# Fitting a minibinder to the sheet of PhnG

The surface covered here is a stretch of β-sheet, with its exposed edge and a neighbouring helix, on PhnG, a subunit of alpha-D-ribose 1-methylphosphonate 5-triphosphate synthase from an unclassified Halodesulfovibrio. A 92-residue minibinder meets it with a strand, a loop and a helix.

Target sequence: MNQIPIENRQHWMSVLARTPLADIQAAWGTVSDKPEYTFLRQPETGLVMIHARTNGSGSPFSMGEMTLTRCAVTINNTVGHAYIAGRDKHHAELAAVFDGLLQDPTHNALLTETVIAPLEQKLTEQQQIKAKQVASTRVDFFTMVRGED

Starting binder: GEKEELDEDELFVEEIKIKVVLPDSDKEEMELLKGQIKEIVDALKEYFVFRFLSRKKKKGKKPKKFKLKLEVDVDDDKLTITLKLKFKLEKN

Folding the sequences together gives this model.
């Protein structure tokens, strides 16, 4: 029995969310026998309010707004999900479709090799170039995530 | 405020709350989103931290160094991300 660990799913969802739309579209163009899918949840963009306050008695103030776009599709009785920072509904749609396809054990190995791994390699290379470019102005970050990865 | 002791170098603690409510979500959806928290935070950090610091800082004071602490709570159909910023200002 083929079982796909939740860590693997979280990983490919991360790659799909971080990848520029153009690269996801190119990857989609290479997929043979594209399946039909239906929307369980149409792509929808939600507004995420970001509030901040200084230490002390100051009132909270708006620091800005972020958008989060989600989509859910049904492919052969499997549901694919995507959560994309921003407003790009097509990005969310394609990411959800890929998530649905990757959950199928008969397609997982091929799509991991031909789509996810190459996209991740490209992201890693771009991160290395960016790190070299900003080394002199680095901001130190300290992260702790509850119920985390 | 949640922190009130800023003594020698005018240490500041800022709190940023991001609330994402996913109506009609189930537990599986919330766990999937929890796995993507790092990506959501990374998408925010340069845009968010520099905008916050720029709005707070006008003339003469620069952030010297700061730390970002992330706390995530998942409860039913809600995801609350709390970012705590801790930094020092250069003195005039």
């Amino acid at each position: 029995m083929n079982q796909i660990p939740i860590e693997n799913r979280q990983h490919w969802m991360s790659v799909l969310a971080r990848t520029p739309l153009a690269d996801i579209q190119a990857a989609w163009g290479t997929v043979s026998d594209k399946p039909e899918y239906t929307f369980l949840r149409q792509p929808e963009t939600g507004l995420v309010m970001i509030h901040a306050r200084t230490n002390g008695s100051g009132s909270p103030f708006s620091m800005g707004e972020m958008t989060l776009t989600r989509c859910a599709v049904t492919i052969n009785n499997t549901v694919g999900h995507a959560y994309i920072a921003g407003r790009d509904k097509h990005h969310a749609e394609l990411a959800a479709v890929f998530d649905g396809l990757l959950q199928d054990p008969t397609h997982n190995a091929l799509l991991t090799e031909t789509v996810i791994a190459p996209l991740e390699q490209k992201l890693t290379e771009q991160q290395q170039i960016k790190a070299k470019q900003v080394a002199s102005t680095r901001v130190d970050f300290f992260t702790m995530v509850r119920g985390e990865d | 405020g949640e922190k009130e002791e800023l003594d020698e170098d005018e240490l500041f603690v800022e709190e940023i709350k991001i609330k994402v409510v996913l109506p009609d979500s189930d537990k599986e959806e919330m766990e999937l989103l929890k796995g993507q928290i790092k990506e959501i935070v990374d998408a925010l950090k340069e845009y968010f931290v520099f905008r916050f610091l720029s709005r707070k800082k006008k003339k003469g004071k620069k952030p010297k160094k700061f730390k970002l602490k992330l706390e995530v709570d998942v409860d039913d159909d809600k995801l609350t991300i709390t970012l705590k910023l801790k930094f020092k200002l250069e003195k005039n």

All structures and outcomes below are computed predictions about the interface, not measurements. Each variant mutates the binder and is compared with the working design, the best so far.

## The binder's helix

Problem: What happens with lysine 3 to glutamate, glutamine 36 to methionine, valine 49 to leucine and phenylalanine 50 to leucine?

Solution: Predicted affinity holds level, and the working design stays. Only position 36 touches the target steadily. Glutamine rests on the target's Met13 and Tyr83, while the greasier methionine lies against Leu68, Tyr83, Ile84 and Ala85. The binder shifts, trading contacts elsewhere.

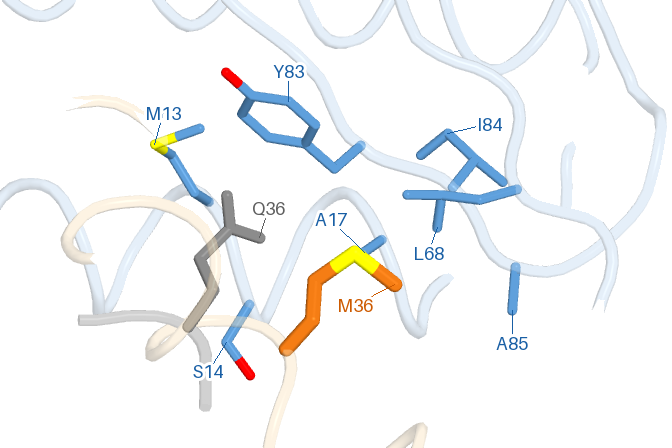
Glutamine 36 to methionine near target Met13, Leu68 and Tyr83, with the old side chain gray, the new orange and target residues blue. Dashes in these pictures mark polar contacts in a single prediction; the text goes by what most predictions agree on, which may be fewer bonds.

Problem: How about leucine 32 to alanine, glutamine 36 to arginine and leucine 44 to valine?

Solution: Predicted affinity falls, and the variant cannot be placed reliably. The binder's Leu32 normally lies against target Arg9, Met13 and His81, and its Leu44 against Ile50 and Met66. Shorter side chains may leave gaps there.

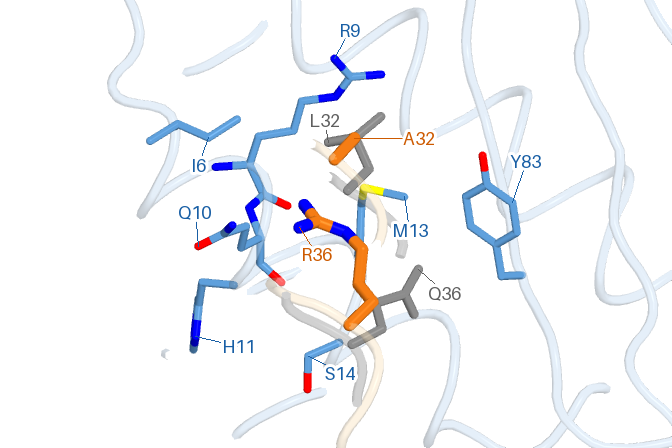
Leucine 32 to alanine and glutamine 36 to arginine, overlaid on the earlier pose by target Arg9, Met13 and Tyr83.

Problem: What follows from glutamate 4 to arginine, glutamate 29 to arginine and alanine 43 to glycine?

Solution: Down goes predicted affinity, leaving the binding mode uncertain. Of these binder residues, only Glu29 has steady contacts, including a salt bridge to target Arg41 and a hydrogen bond to Tyr83. Arginine would face a like charge, and glycine may also loosen the helix.

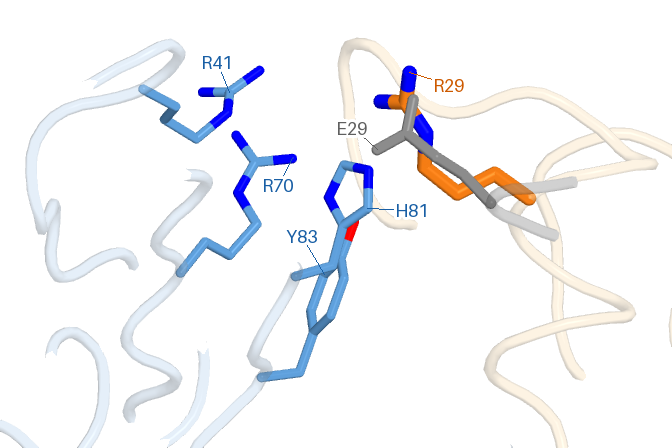
Glutamate 29 to arginine beside target Arg41, Arg70, His81 and Tyr83.

Problem: And glutamate 29 to proline, leucine 32 to alanine, lysine 38 to aspartate and leucine 68 to methionine?

Solution: Predicted affinity falls, with no dependable pose. Proline cannot bridge to target Arg41 and may distort the helix, while alanine offers target Met13 little to pack against. The other two positions have no regular partner.

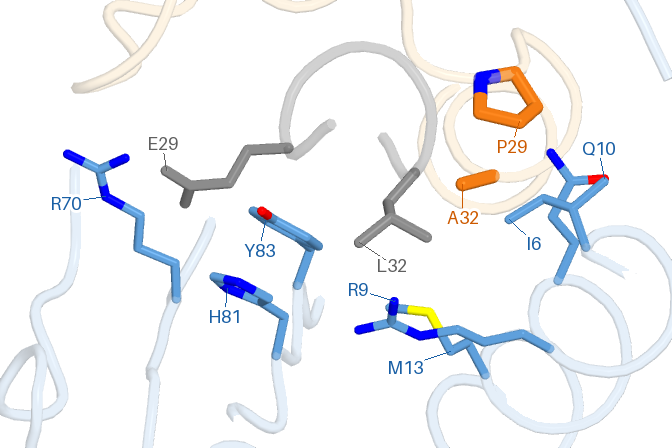
Glutamate 29 to proline and leucine 32 to alanine, overlaid on the earlier pose near target Met13, Arg70 and His81.

## The loop and the helix beside it

Problem: What comes of leucine 22 to phenylalanine, glutamine 36 to arginine and tyrosine 47 to glycine?

Solution: Predicted affinity rises, making this the working design. In the loop, leucine touches target Arg70, whereas the broad phenylalanine ring also covers Gly46, Leu68 and Tyr83. The binder's Arg36 adds target Ser14 to Met13 and Tyr83, position 47 stays clear, and the pose shifts. Fuller packing plausibly helps, though no mutation is tested alone.

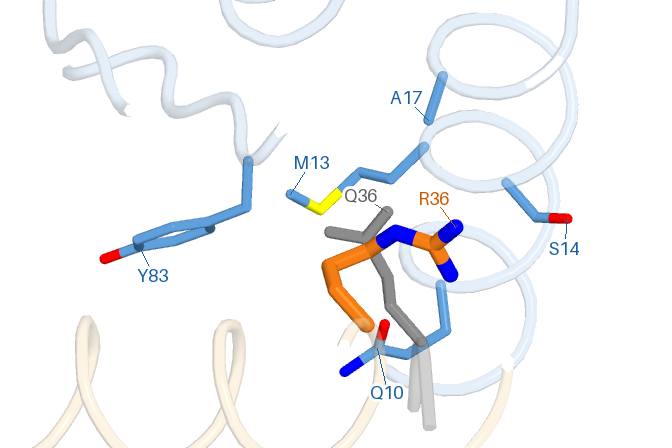
Glutamine 36 to arginine beside target Met13, Ser14 and Tyr83.

Problem: What about glutamate 28 to alanine, leucine 32 to phenylalanine, leucine 33 to valine and phenylalanine 52 to leucine?

Solution: Predicted affinity falls sharply, and placement becomes unreliable. Alanine removes a salt bridge to target Arg9. The binder's Leu32 and Leu33 both lean on target Tyr83, and its Phe52 covers Ala52, Thr54, Phe61 and Met63, so the swaps may crowd one patch and underfill others.

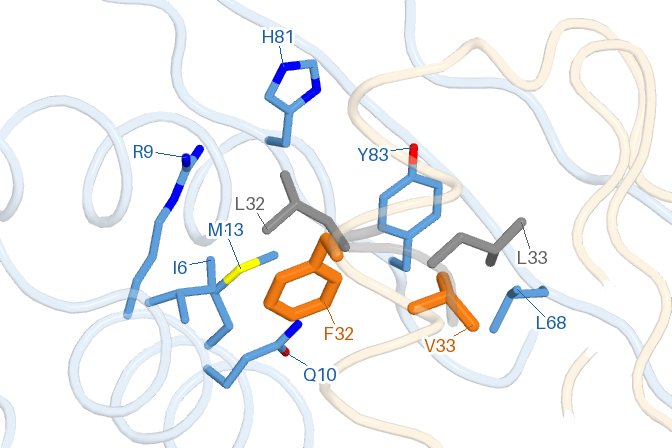
Leucine 32 to phenylalanine and leucine 33 to valine, overlaid on the earlier pose by target Met13, His81 and Tyr83.

Problem: Where do glutamate 29 to glutamine, glutamate 39 to lysine and lysine 57 to glycine lead?

Solution: To a steep fall in predicted affinity, without a trustworthy pose. The binder's Glu29 pairs with target Arg41 and Arg70, and its Glu39 with Arg18. Neutralising one charge and reversing the other probably costs more than changing binder Lys57, which only grazes target Met144.

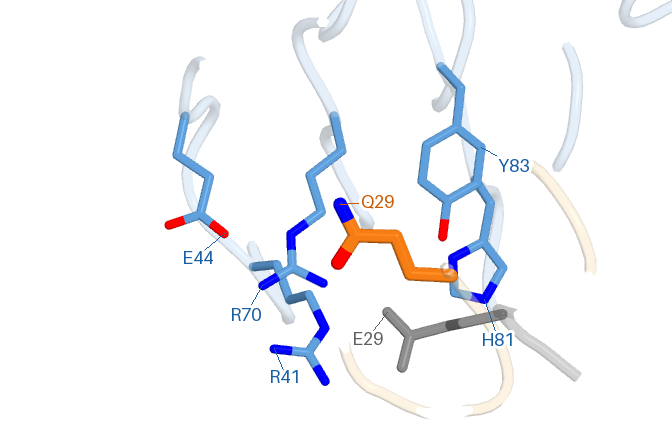
Glutamate 29 to glutamine, overlaid on the earlier pose between target Arg41, Arg70 and His81.

Problem: What do phenylalanine 22 to glutamate and phenylalanine 48 to methionine do?

Solution: Predicted affinity falls a long way, and no convincing arrangement emerges. Glutamate replaces the ring covering target Leu68 and Tyr83 with a charge, probably a poor fit despite nearby Arg70. Methionine replaces the ring on target Ile50.

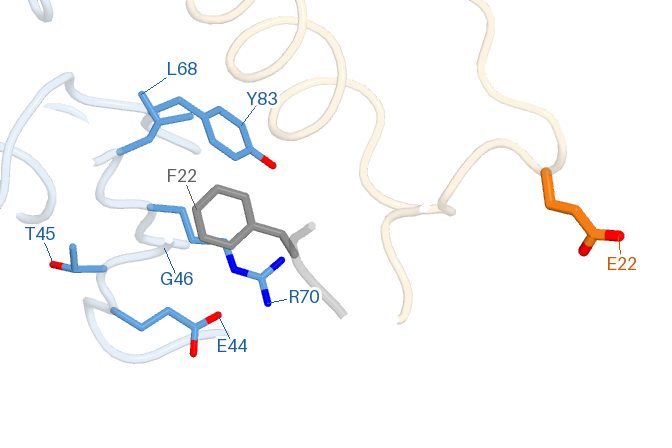
Phenylalanine 22 to glutamate, overlaid on the earlier pose near target Leu68, Arg70 and Tyr83.

## The strand pairing and the helix face

Problem: How does the design take valine 13 to asparagine and lysine 17 to arginine?

Solution: Predicted affinity rises, and both mutations carry forward. These strand residues bond backbone to backbone: position 17 keeps target His51, while position 13 moves from target Gly56 to Asn55 as the binder shifts. Some packing disappears elsewhere, so the contacts leave the gain unexplained.

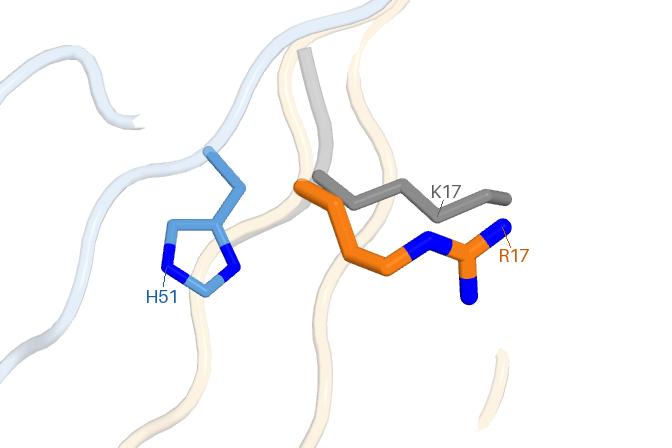
Lysine 17 to arginine beside target His51.

Problem: What results from glutamate 14 to aspartate, arginine 36 to asparagine, isoleucine 37 to valine and leucine 44 to aspartate?

Solution: A large fall in predicted affinity. The binder's Asp14 keeps its contacts, and its Val37 settles on target Leu68. Asn36, also the binder's, hydrogen-bonds to the backbone of target Tyr83 but releases Met13 and Ser14. Position 44 loses target Phe141, and the pose shifts. Putting a charge on the helix's hydrophobic face is a likely cost.

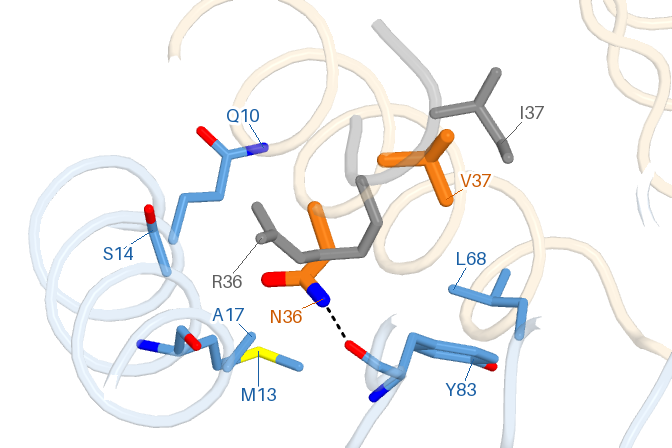
Arginine 36 to asparagine and isoleucine 37 to valine near target Met13, Leu68 and Tyr83.

Problem: What about aspartate 7 to glutamate, lysine 19 to serine, glycine 35 to phenylalanine and arginine 51 to alanine?

Solution: Predicted affinity rises, and the working design takes all four. Phenylalanine packs against target Gln10, which glycine scarcely reaches. Alanine keeps touching target Met63 but gives up its backbone hydrogen bond and Phe142. Serine preserves the pairing with target Met49, and position 7 has no partner. New packing, including binder Phe52 on target Met63, may outweigh these losses and a broken salt bridge to target Arg18.

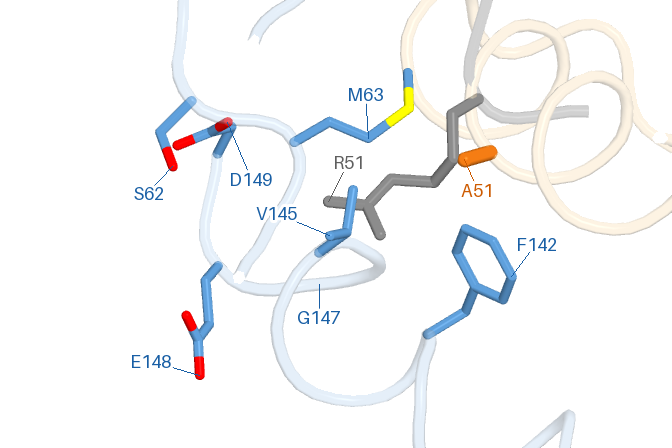
Arginine 51 to alanine near target Met63 and Phe142.

Problem: What changes with lysine 34 to glutamate and phenylalanine 50 to tyrosine?

Solution: Up goes predicted affinity, and both are kept. Neither original helix residue holds the target, and afterwards the tyrosine merely brushes target Phe142. The contacts offer little explanation.

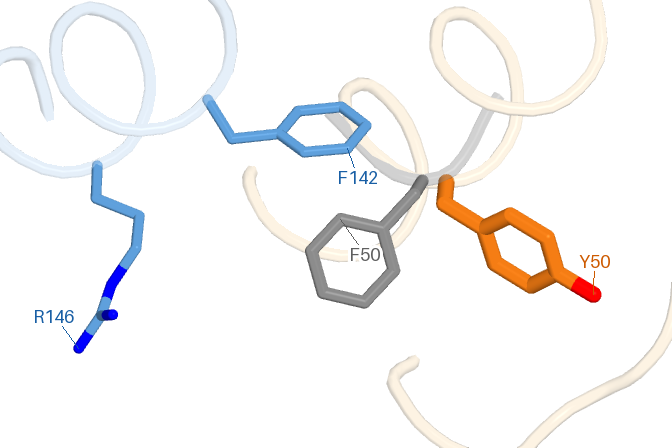
Phenylalanine 50 to tyrosine near target Phe142 and Arg146.

## Side chains along the sheet edge

Problem: How do glutamate 5 to aspartate and isoleucine 16 to leucine fare?

Solution: Predicted affinity is essentially unchanged, so neither is adopted. Position 5 stays off the interface. Leucine keeps isoleucine's contact with target Met63 and adds Ala52, suggesting either hydrophobic shape fits.

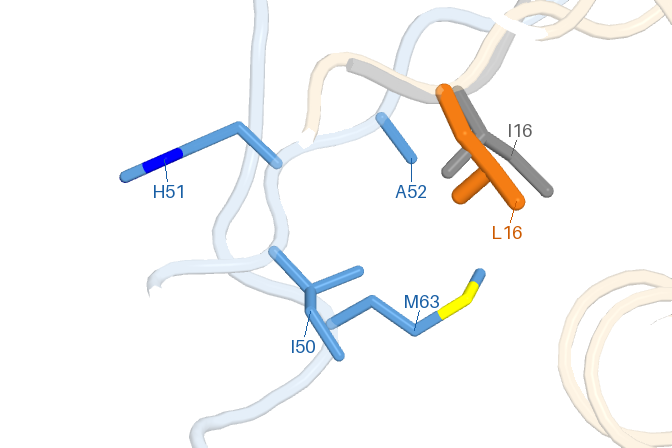
Isoleucine 16 to leucine beside target Ala52 and Met63.

Problem: And isoleucine 18 to leucine, glutamate 28 to glutamine, glutamate 29 to lysine and phenylalanine 48 to tyrosine?

Solution: Predicted affinity falls heavily, leaving the pose in doubt. The glutamates' salt bridges to target Arg9 and Arg41 can no longer form, a plausible cause. The other swaps alter side chains resting on target Ile50, Met63 and Phe141, and may contribute.

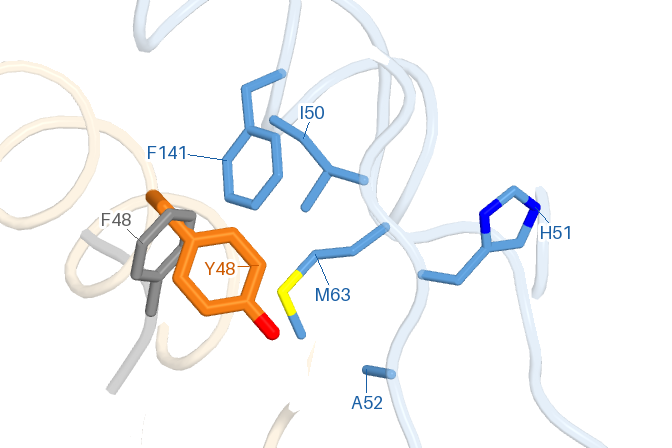
Phenylalanine 48 to tyrosine, overlaid on the earlier pose near target Ile50, Met63 and Phe141.

Problem: What happens with glutamate 14 to aspartate and leucine 79 to valine?

Solution: Predicted affinity rises, and this becomes the working design. The shorter aspartate keeps its hydrogen bond and packing with target Thr54 and adds a bond to the Asn55 backbone, which may secure the strand. Position 79 makes no steady contact, but packing rearranges elsewhere, so credit is uncertain.

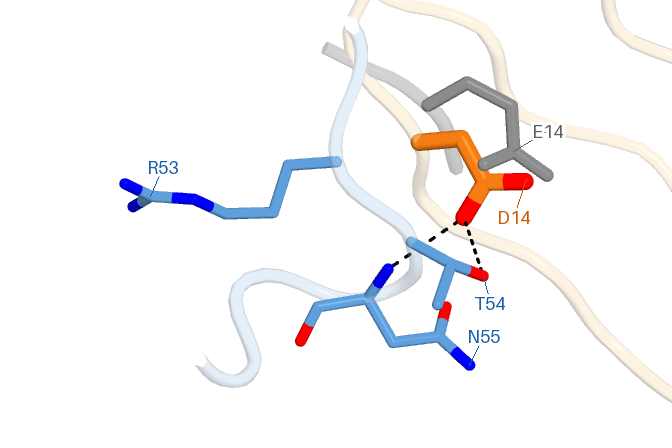
Glutamate 14 to aspartate beside target Arg53, Thr54 and Asn55.

## The whole interface

That last variant is the best overall, with a confidently modelled interface and predicted affinity far above the start.

Final binder: GEKEELEEDELFNDEIRISVVFPDSDKEEMELLEFRIKEIVDALKEGFVYAFLSRKKKKGKKPKKFKLKLEVDVDDDKVTITLKLKFKLEKN

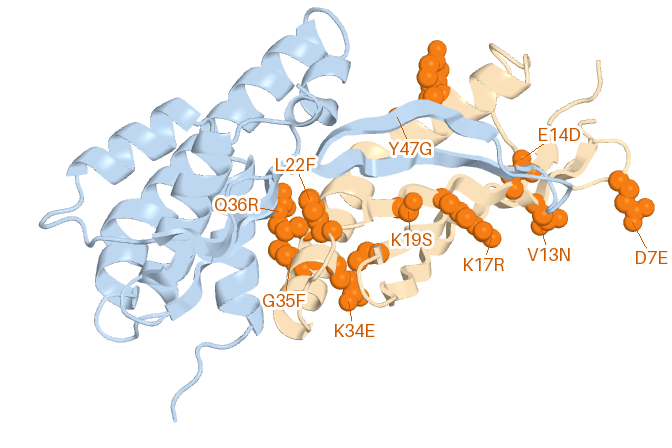
The final complex, target pale blue and binder pale orange, with side chains that differ from the start as orange spheres.

The predictions favor a binder strand, positions 13 to 19, paired with the backbone of target Met49, His51, Arg53 and Asn55, with aspartate at 14 and hydrophobic side chains at 16 and 18. They favor an aromatic ring at binder position 22, over target Leu68 and Tyr83, and glutamates at 28 and 29, facing target Arg9 and Arg41.

Along the binder's helix, the preferred pattern is leucine at 32, 33 and 44, a long side chain at 36, and phenylalanine at 35, 48 and 52. Mutations always come in groups, so these preferences are inferences. The changes to avoid are those that accompany falls in predicted affinity: removing the acid at 28 or 29, resizing Leu32, replacing Phe48, or putting a negative charge at 22 or 44.